# Designing a minibinder for the strands of a MaoC-like domain

An arginine stands out on the target surface, with an aspartate, a phenylalanine and a tyrosine from the starting binder gathered around it. It belongs to a MaoC-like domain-containing protein from Bacillaceae, and the binder is a 77-residue miniprotein. Every structure and binding outcome here is predicted by computer, and none has been measured.

Target sequence: MEPSLLEKYYLGQMAEMSRVFTWEDVEKCAELTGDYNPMYFDPDFVAQTKFKRPVVQALLTEGLVTALINGHLPGPGALLLEKEFIFRHPVHVGDKITARVQIIDVDIERQWITEKVICRNQHHQEVLRGQVVLLVQNGKR

Starting binder: MTDEERRAALAAVLSFISDDDGYDSSDYPPEFVEEVREVLAEALRNGAKSVRLADPDGFEYEIRSAETIRRFVEALR

Predicted complex (target, then binder):
Amino acid sequence: MEPSLLEKYYLGQMAEMSRVFTWEDVEKCAELTGDYNPMYFDPDFVAQTKFKRPVVQALLTEGLVTALINGHLPGPGALLLEKEFIFRHPVHVGDKITARVQIIDVDIERQWITEKVICRNQHHQEVLRGQVVLLVQNGKR
Amino acid sequence: MTDEERRAALAAVLSFISDDDGYDSSDYPPEFVEEVREVLAEALRNGAKSVRLADPDGFEYEIRSAETIRRFVEALR
Repeated sequence: MEPSLLEKYYLGQMAEMSRVFTWEDVEKCAELTGDYNPMYFDPDFVAQTKFKRPVVQALLTEGLVTALINGHLPGPGALLLEKEFIFRHPVHVGDKITARVQIIDVDIERQWITEKVICRNQHHQEVLRGQVVLLVQNGKR
Repeated sequence: MTDEERRAALAAVLSFISDDDGYDSSDYPPEFVEEVREVLAEALRNGAKSVRLADPDGFEYEIRSAETIRRFVEALR
């Protein structure tokens, strides 16, 4: 009987990664996606909203999550099948965001891992909460 | 058990596996924790294909593996 690809993963297993977002990151994300929402770039527009200062794209916070997933837990070869996120506190340039994932389900039949995701800023305010479902793969077996 | 009480009990199980929020399942009476264990055990006996668990903030997570539900039951013993 060959061992499961999922043998090294266990309930409660955690990983985390941090990143400080910069204006260069915001500009590159807009250029890549074509999304030039004034919420990112127009201080006068944003000052009239409840957010008051320009925000960093939610997609960038998600990118930190995928870097963590694919770099550390479960690591290379994972394929994202589902994600469900709620975005709460806004992210601003200069914030240090820490993403943390924790395994909450291991489905050996499907070779899926489900991870709880939380991202917090340097003031311990939650900027993202959710879950991801990942297909674990490798080229052997 | 009311729906509100069921949600609170399931949130206690989630707090066990997601302790970076500072949430502590020991805040619940032992008889309440035992009821949660019985709810999960009953789901196993009935062959439930998945269980949705709510955290204290109301976000629902979906557990799709009977083996994982079984391990949650064991963790609550």

The arginine is the target's R129, and its binder partners are D55, F59 and Y61. The binder's second strand lies along the site, with backbone hydrogen bonds from E62 and the following loop residue, R64, to target Q131 and D105. In another loop, binder D20 and D21 pair with target R100 and R120.

Each variant is built from the incumbent, the best design so far, and compared with it. All substitutions are in the binder.

## D21Q

D21Q is predicted to be tolerated, leaving binding about the same. The loop aspartate forms a salt bridge with target R120, whereas neutral glutamine finds no lasting partner. That bridge apparently contributes little here, and the starting design remains the incumbent.

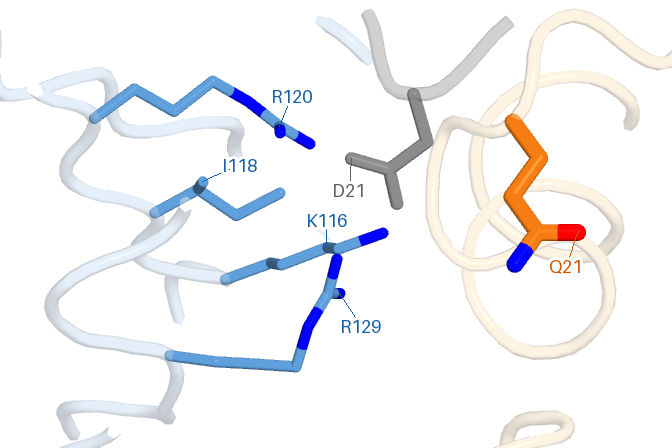
D21Q near target K116, I118, R120 and R129, with the old side chain gray, the new one orange and target residues blue. Only one of the repeated predictions is pictured each time, with dashes for its possible hydrogen bonds; the text follows the consensus of the predictions, so the two can differ.

## Y61D

Y61D gives a predicted loss. On the binder's second strand, tyrosine rests against target I104, K116 and Q131 and hydrogen-bonds to R129. With aspartate, the binder cannot be placed reliably. A negative charge might seem suitable near lysine and arginine, but their long stems offer nonpolar surface too, which a ring can probably cover better than a short carboxylate.

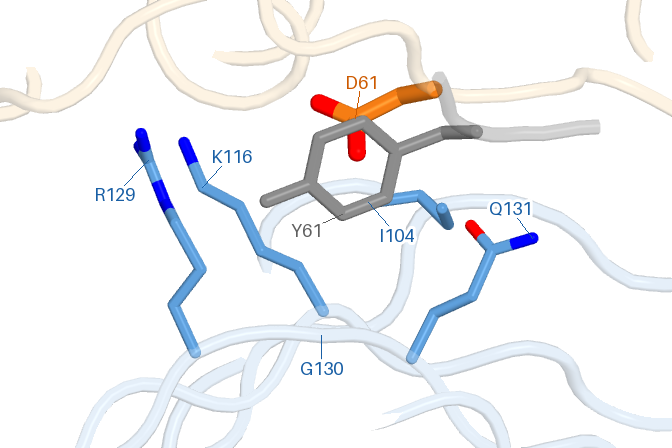
Y61D beside target I104, K116, R129, G130 and Q131.

## D57W, Y61H and S65R

Together, D57W, Y61H and S65R are predicted to diminish binding. Loop residue D57 only grazes target R88 and R129, while S65 hydrogen-bonds to the backbone of target V106 and sits against D107. The variant's placement is uncertain, so its new contacts are unknown. Histidine may fall short of tyrosine's reach, or either bulky loop replacement may crowd the interface.

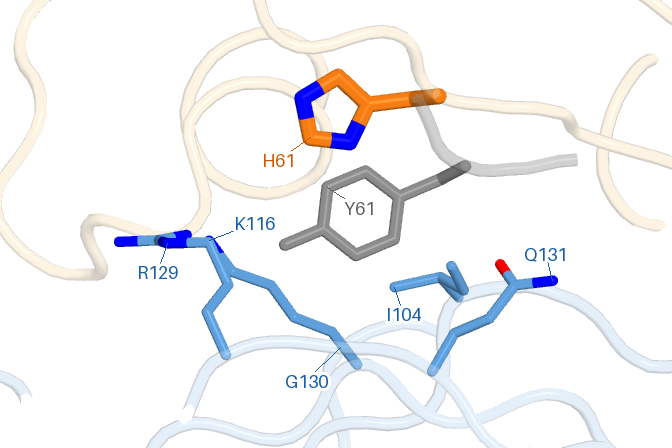
Y61H, with the variant laid onto the earlier design's pose, near target I104, K116, R129, G130 and Q131.

## S18L, E62V and I63L

The combination of S18L, E62V and I63L is predicted to be damaging. In the incumbent, loop residue S18 brushes target K116, E62 bonds through its backbone to Q131, and I63 lies against I104 and D105. No dependable arrangement emerges for the variant. Leucine branches differently from isoleucine and could fit the strand less well, but the other substitutions may equally be responsible.

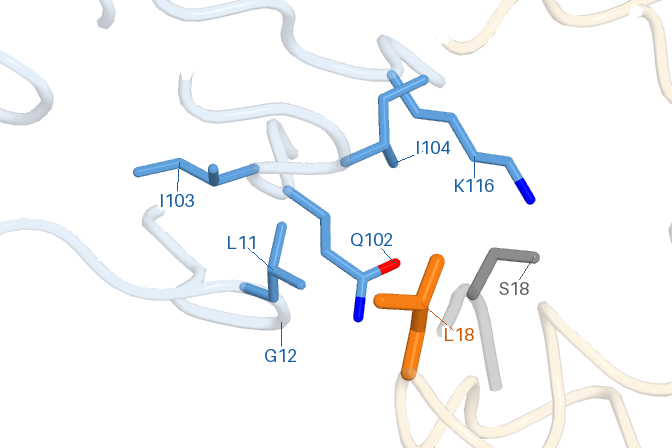
S18L, with the variant laid onto the earlier design's pose, near target L11, G12, Q102, I103, I104 and K116.

## S18D and I63M

A predicted loss follows S18D with I63M, and the starting design stays. Aspartate brings a charge near target K116, while flexible methionine replaces the branched side chain against I104 and D105. Again the model cannot settle the binder's position. Both variants that replace I63 also replace S18, so neither position can be blamed alone.

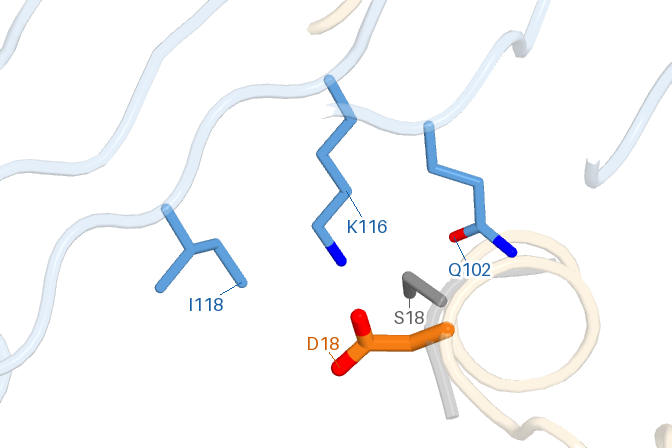
S18D near target Q102, K116 and I118.

## D21F and D57Q

D21F with D57Q produces a predicted gain and becomes the incumbent. Position 21 gives up its salt bridge with target R120, and the phenylalanine spreads across M14, R100, V101, Q102, K116 and I118. Methionine, isoleucine and the stems of polar side chains make a plausible bed for a ring. Q57 turns a glancing contact with target R88 into a hydrogen bond.

The binder's loop also gains backbone hydrogen bonds from D19 to target R129 and from D20 to K116, and D20 now pairs with R120. The credit belongs to the two substitutions jointly.

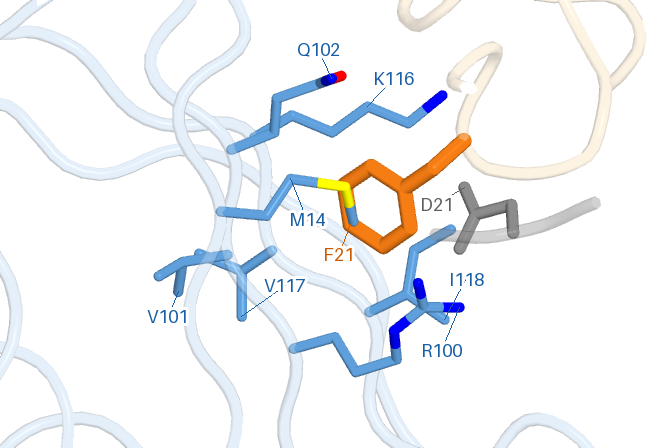
D21F, with the old binder laid onto the new pose, among target M14, R100, V101, Q102, K116, V117 and I118.

## F21P

F21P is predicted to diminish binding, so phenylalanine stays. Proline keeps none of the ring's broad contact with the target. The backbone bonds from binder D19 and D20 disappear too, as does the bond from Q57 to target R88. Proline restricts backbone geometry, so the cost may reflect a reshaped loop as well as lost packing.

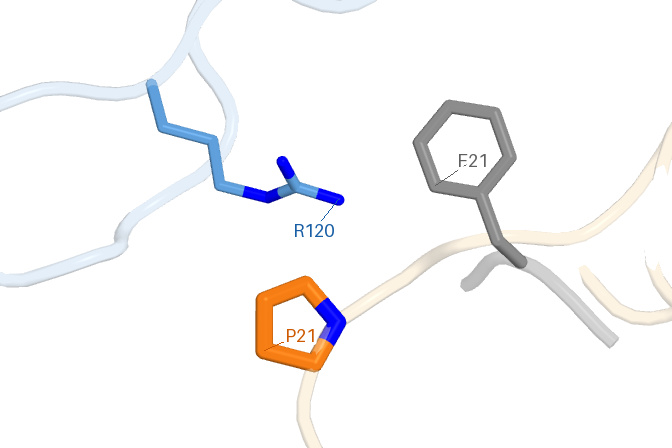
F21P, with the old binder laid onto the new pose, near target R120.

## F59Y and E62V

Pairing F59Y with E62V brings a large predicted loss. On the second strand, F59 nestles against target E84, I86, R129, G130 and Q131, and E62 supplies a backbone bond to Q131. The variant has no trustworthy docked position. An added hydroxyl could disturb the ring's fit, or valine could alter the strand, but the two effects cannot be separated.

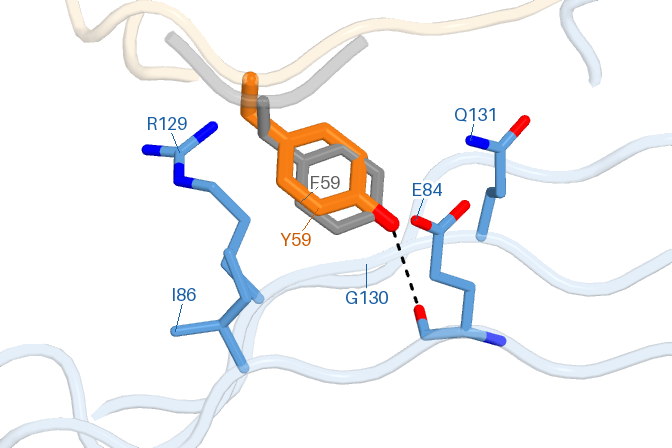
F59Y beside target E84, I86, R129, G130 and Q131.

## F59Y, E62V and R64H

F59Y, E62V and R64H are predicted to be damaging, though less so than the previous pair. Y59 hydrogen-bonds to the backbone of target E84 and still touches I86, R129 and G130. V62 preserves the backbone bond to Q131. H64 retains arginine's contacts with target D105 and W112 but lacks its salt bridge to E82.

Binder R52 also loses its bridge to target E84, and Q57 its bond to R88. Tyrosine's new bond apparently does not repay these losses, and the incumbent holds. The contacts do not explain why adding H64 softens the damage.

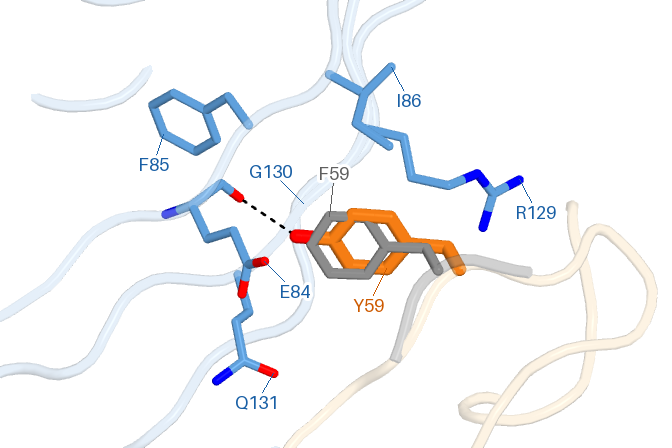
F59Y beside target E84, F85, I86, R129, G130 and Q131.

## D19V and Q57G

The result of D19V with Q57G is a predicted loss. V19 keeps the backbone bond to target R129 but cannot form aspartate's salt bridge with it. G57 reaches target R88 through its backbone, having no side chain to offer. Lost charge pairing or a looser loop could account for the decline.

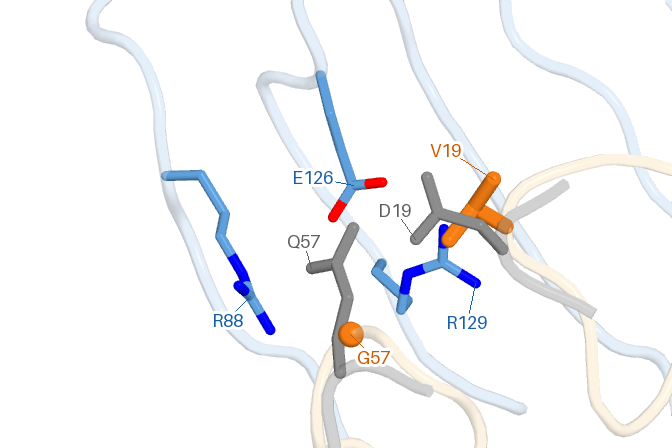
D19V and Q57G near target R88, E126 and R129.

## D55W and R64K

D55W and R64K together are predicted to diminish binding sharply. On the first strand, tryptophan removes the charge that pairs with target R129. Lysine keeps position 64 positive but lacks the flat, forked tip of arginine, which bridges to target E82 while its side chain lies against W112. The complex is too uncertain to show new contacts. Replacing a small acid with a bulky ring is a plausible cause, though untested alone.

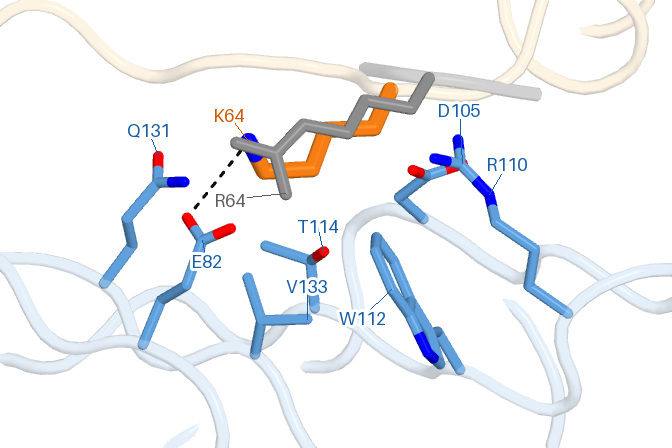
R64K among target E82, D105, R110, W112, T114, Q131 and V133.

## R64H

On its own, R64H yields a predicted loss and is not kept. Histidine stays against target W112, preserves the backbone bond to D105 and adds one to R110. Being shorter and mostly neutral, it gives up the salt bridge to E82, which seems to outweigh the new bond in this background.

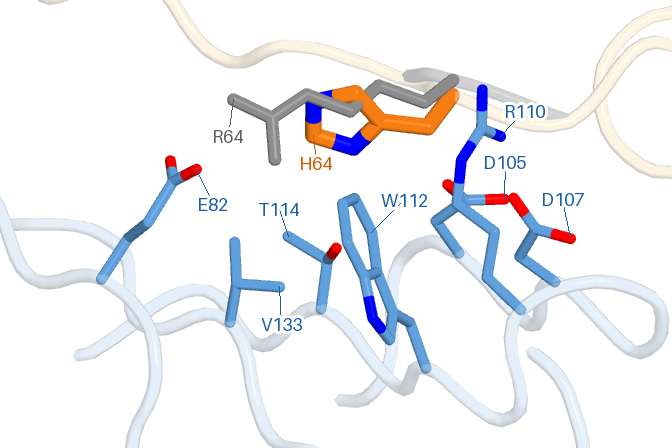
R64H among target E82, D105, D107, R110, W112, T114 and V133.

## F16V and F21D

F16V with F21D is predicted to boost binding, making this variant the incumbent. In the first helix, the smaller valine maintains phenylalanine's contact with target I104. At position 21, aspartate exchanges broad packing for contact with target R100 and salt bridges to R100 and R120. This patch thus appears to accept an acid as well as a ring. Valine may let the helix sit more comfortably, but its contribution is not isolated.

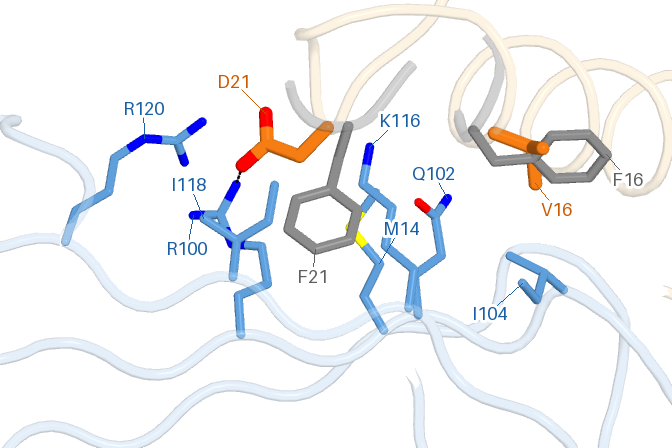
F21D and F16V near target M14, R100, Q102, I104, K116, I118 and R120.

## D21W and Y61D

Combining D21W and Y61D leads to a large predicted loss. The substitutions remove the charge paired with target R100 and R120 and the ring lying on I104, K116 and Q131, and the binder finds no convincing placement. Y61D is already unfavorable alone in the starting design, so this says little about tryptophan at 21.

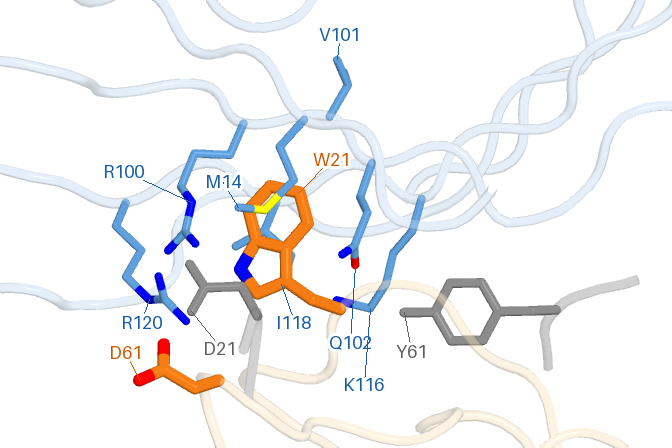
D21W and Y61D, with target M14, R100, V101, Q102, K116, I118 and R120 drawn.

## A8G

A8G is predicted to be advantageous and is carried forward. Alanine and glycine alike only skim target L11 and G12, so local contacts do not explain the gain. Farther along the first helix, binder A12 now meets target I104 and S15 hydrogen-bonds to K116, while loop residue S18 loses its backbone bond to K116. Glycine usually destabilizes helices, but removing a methyl group may let this one shift against the target.

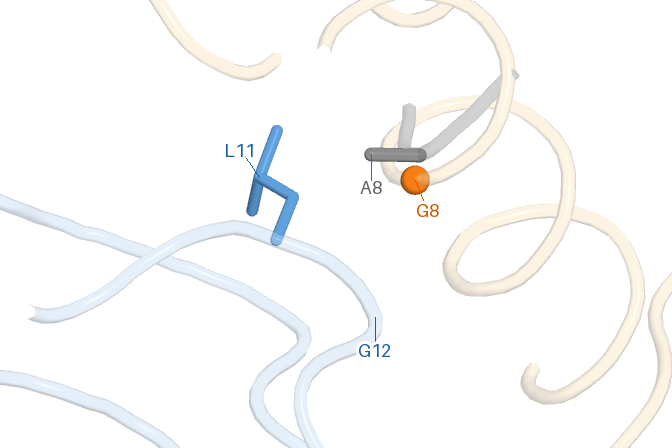
A8G next to target L11 and G12.

## D21F, F32R and R64H

D21F, F32R and R64H deliver a predicted gain and give a new incumbent. F21 trades aspartate's salt bridges for contact with target M14, R100, Q102, K116 and I118. Position 32, in the second helix, has no persistent target contact before or after. H64 again loses the bridge to target E82, keeps its D105 and W112 contacts and adds a backbone bond to R110.

Binder D19 and D20 gain salt bridges to target R129 and R120, and S18 recovers its backbone bond to K116. The earlier S15 hydrogen bond to K116 is lost, as is the contact between binder F72 and target L11. Since R64H alone is unfavorable in an earlier background, it may simply be carried along here.

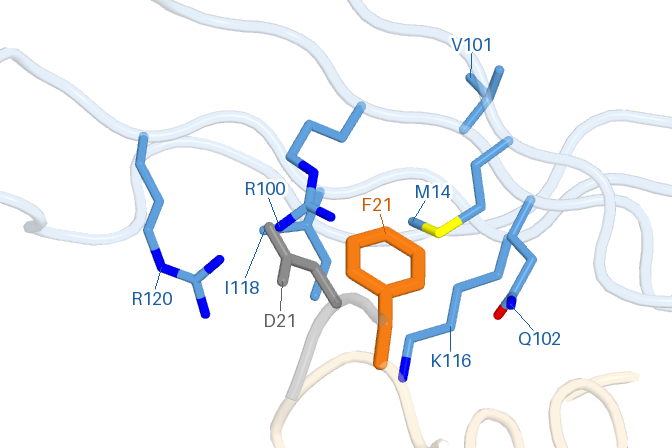
D21F among target M14, R100, V101, Q102, K116, I118 and R120.

## The resulting design

The best design overall carries A8G, F16V, D21F, F32R, D57Q and R64H. It shows a large predicted gain over the start, with a confidently modelled interface.

Final binder: MTDEERRGALAAVLSVISDDFGYDSSDYPPERVEEVREVLAEALRNGAKSVRLADPQGFEYEIHSAETIRRFVEALR

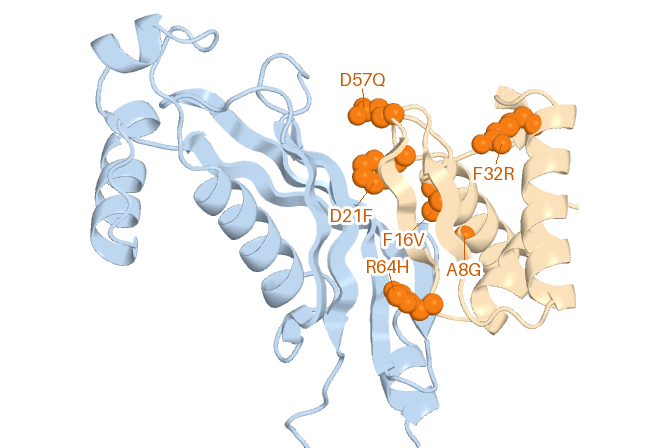
The whole final complex, with the target pale blue, the binder pale orange and side chains that differ from the start as orange spheres.

## What this target wants

The predictions favor a binder strand with phenylalanine at 59 against target I86 and R129, tyrosine at 61 across I104, K116 and Q131, and isoleucine at 63 beside I104. Backbone bonds from binder positions 62 and 64 and hydrogen bonds from S65 and T68 hold this stretch in place. Y61 has the most direct support, since the other strand residues are only changed in combination.

Around that strand, the favored designs place acids at binder positions 19, 20 and 55 opposite target R129 and R120, glutamine at 57 toward R88, and small residues at 8 and 16 in the first helix. Position 21 can use phenylalanine on the target's M14 and I118 patch or aspartate against its arginines. At 64, arginine is preferred in the only direct comparison, although the best design accommodates histidine.

The predictions argue against aspartate at 61 and proline at 21. They also advise caution with the combinations that replace F59, E62 or I63, or that strip the acids facing target R129.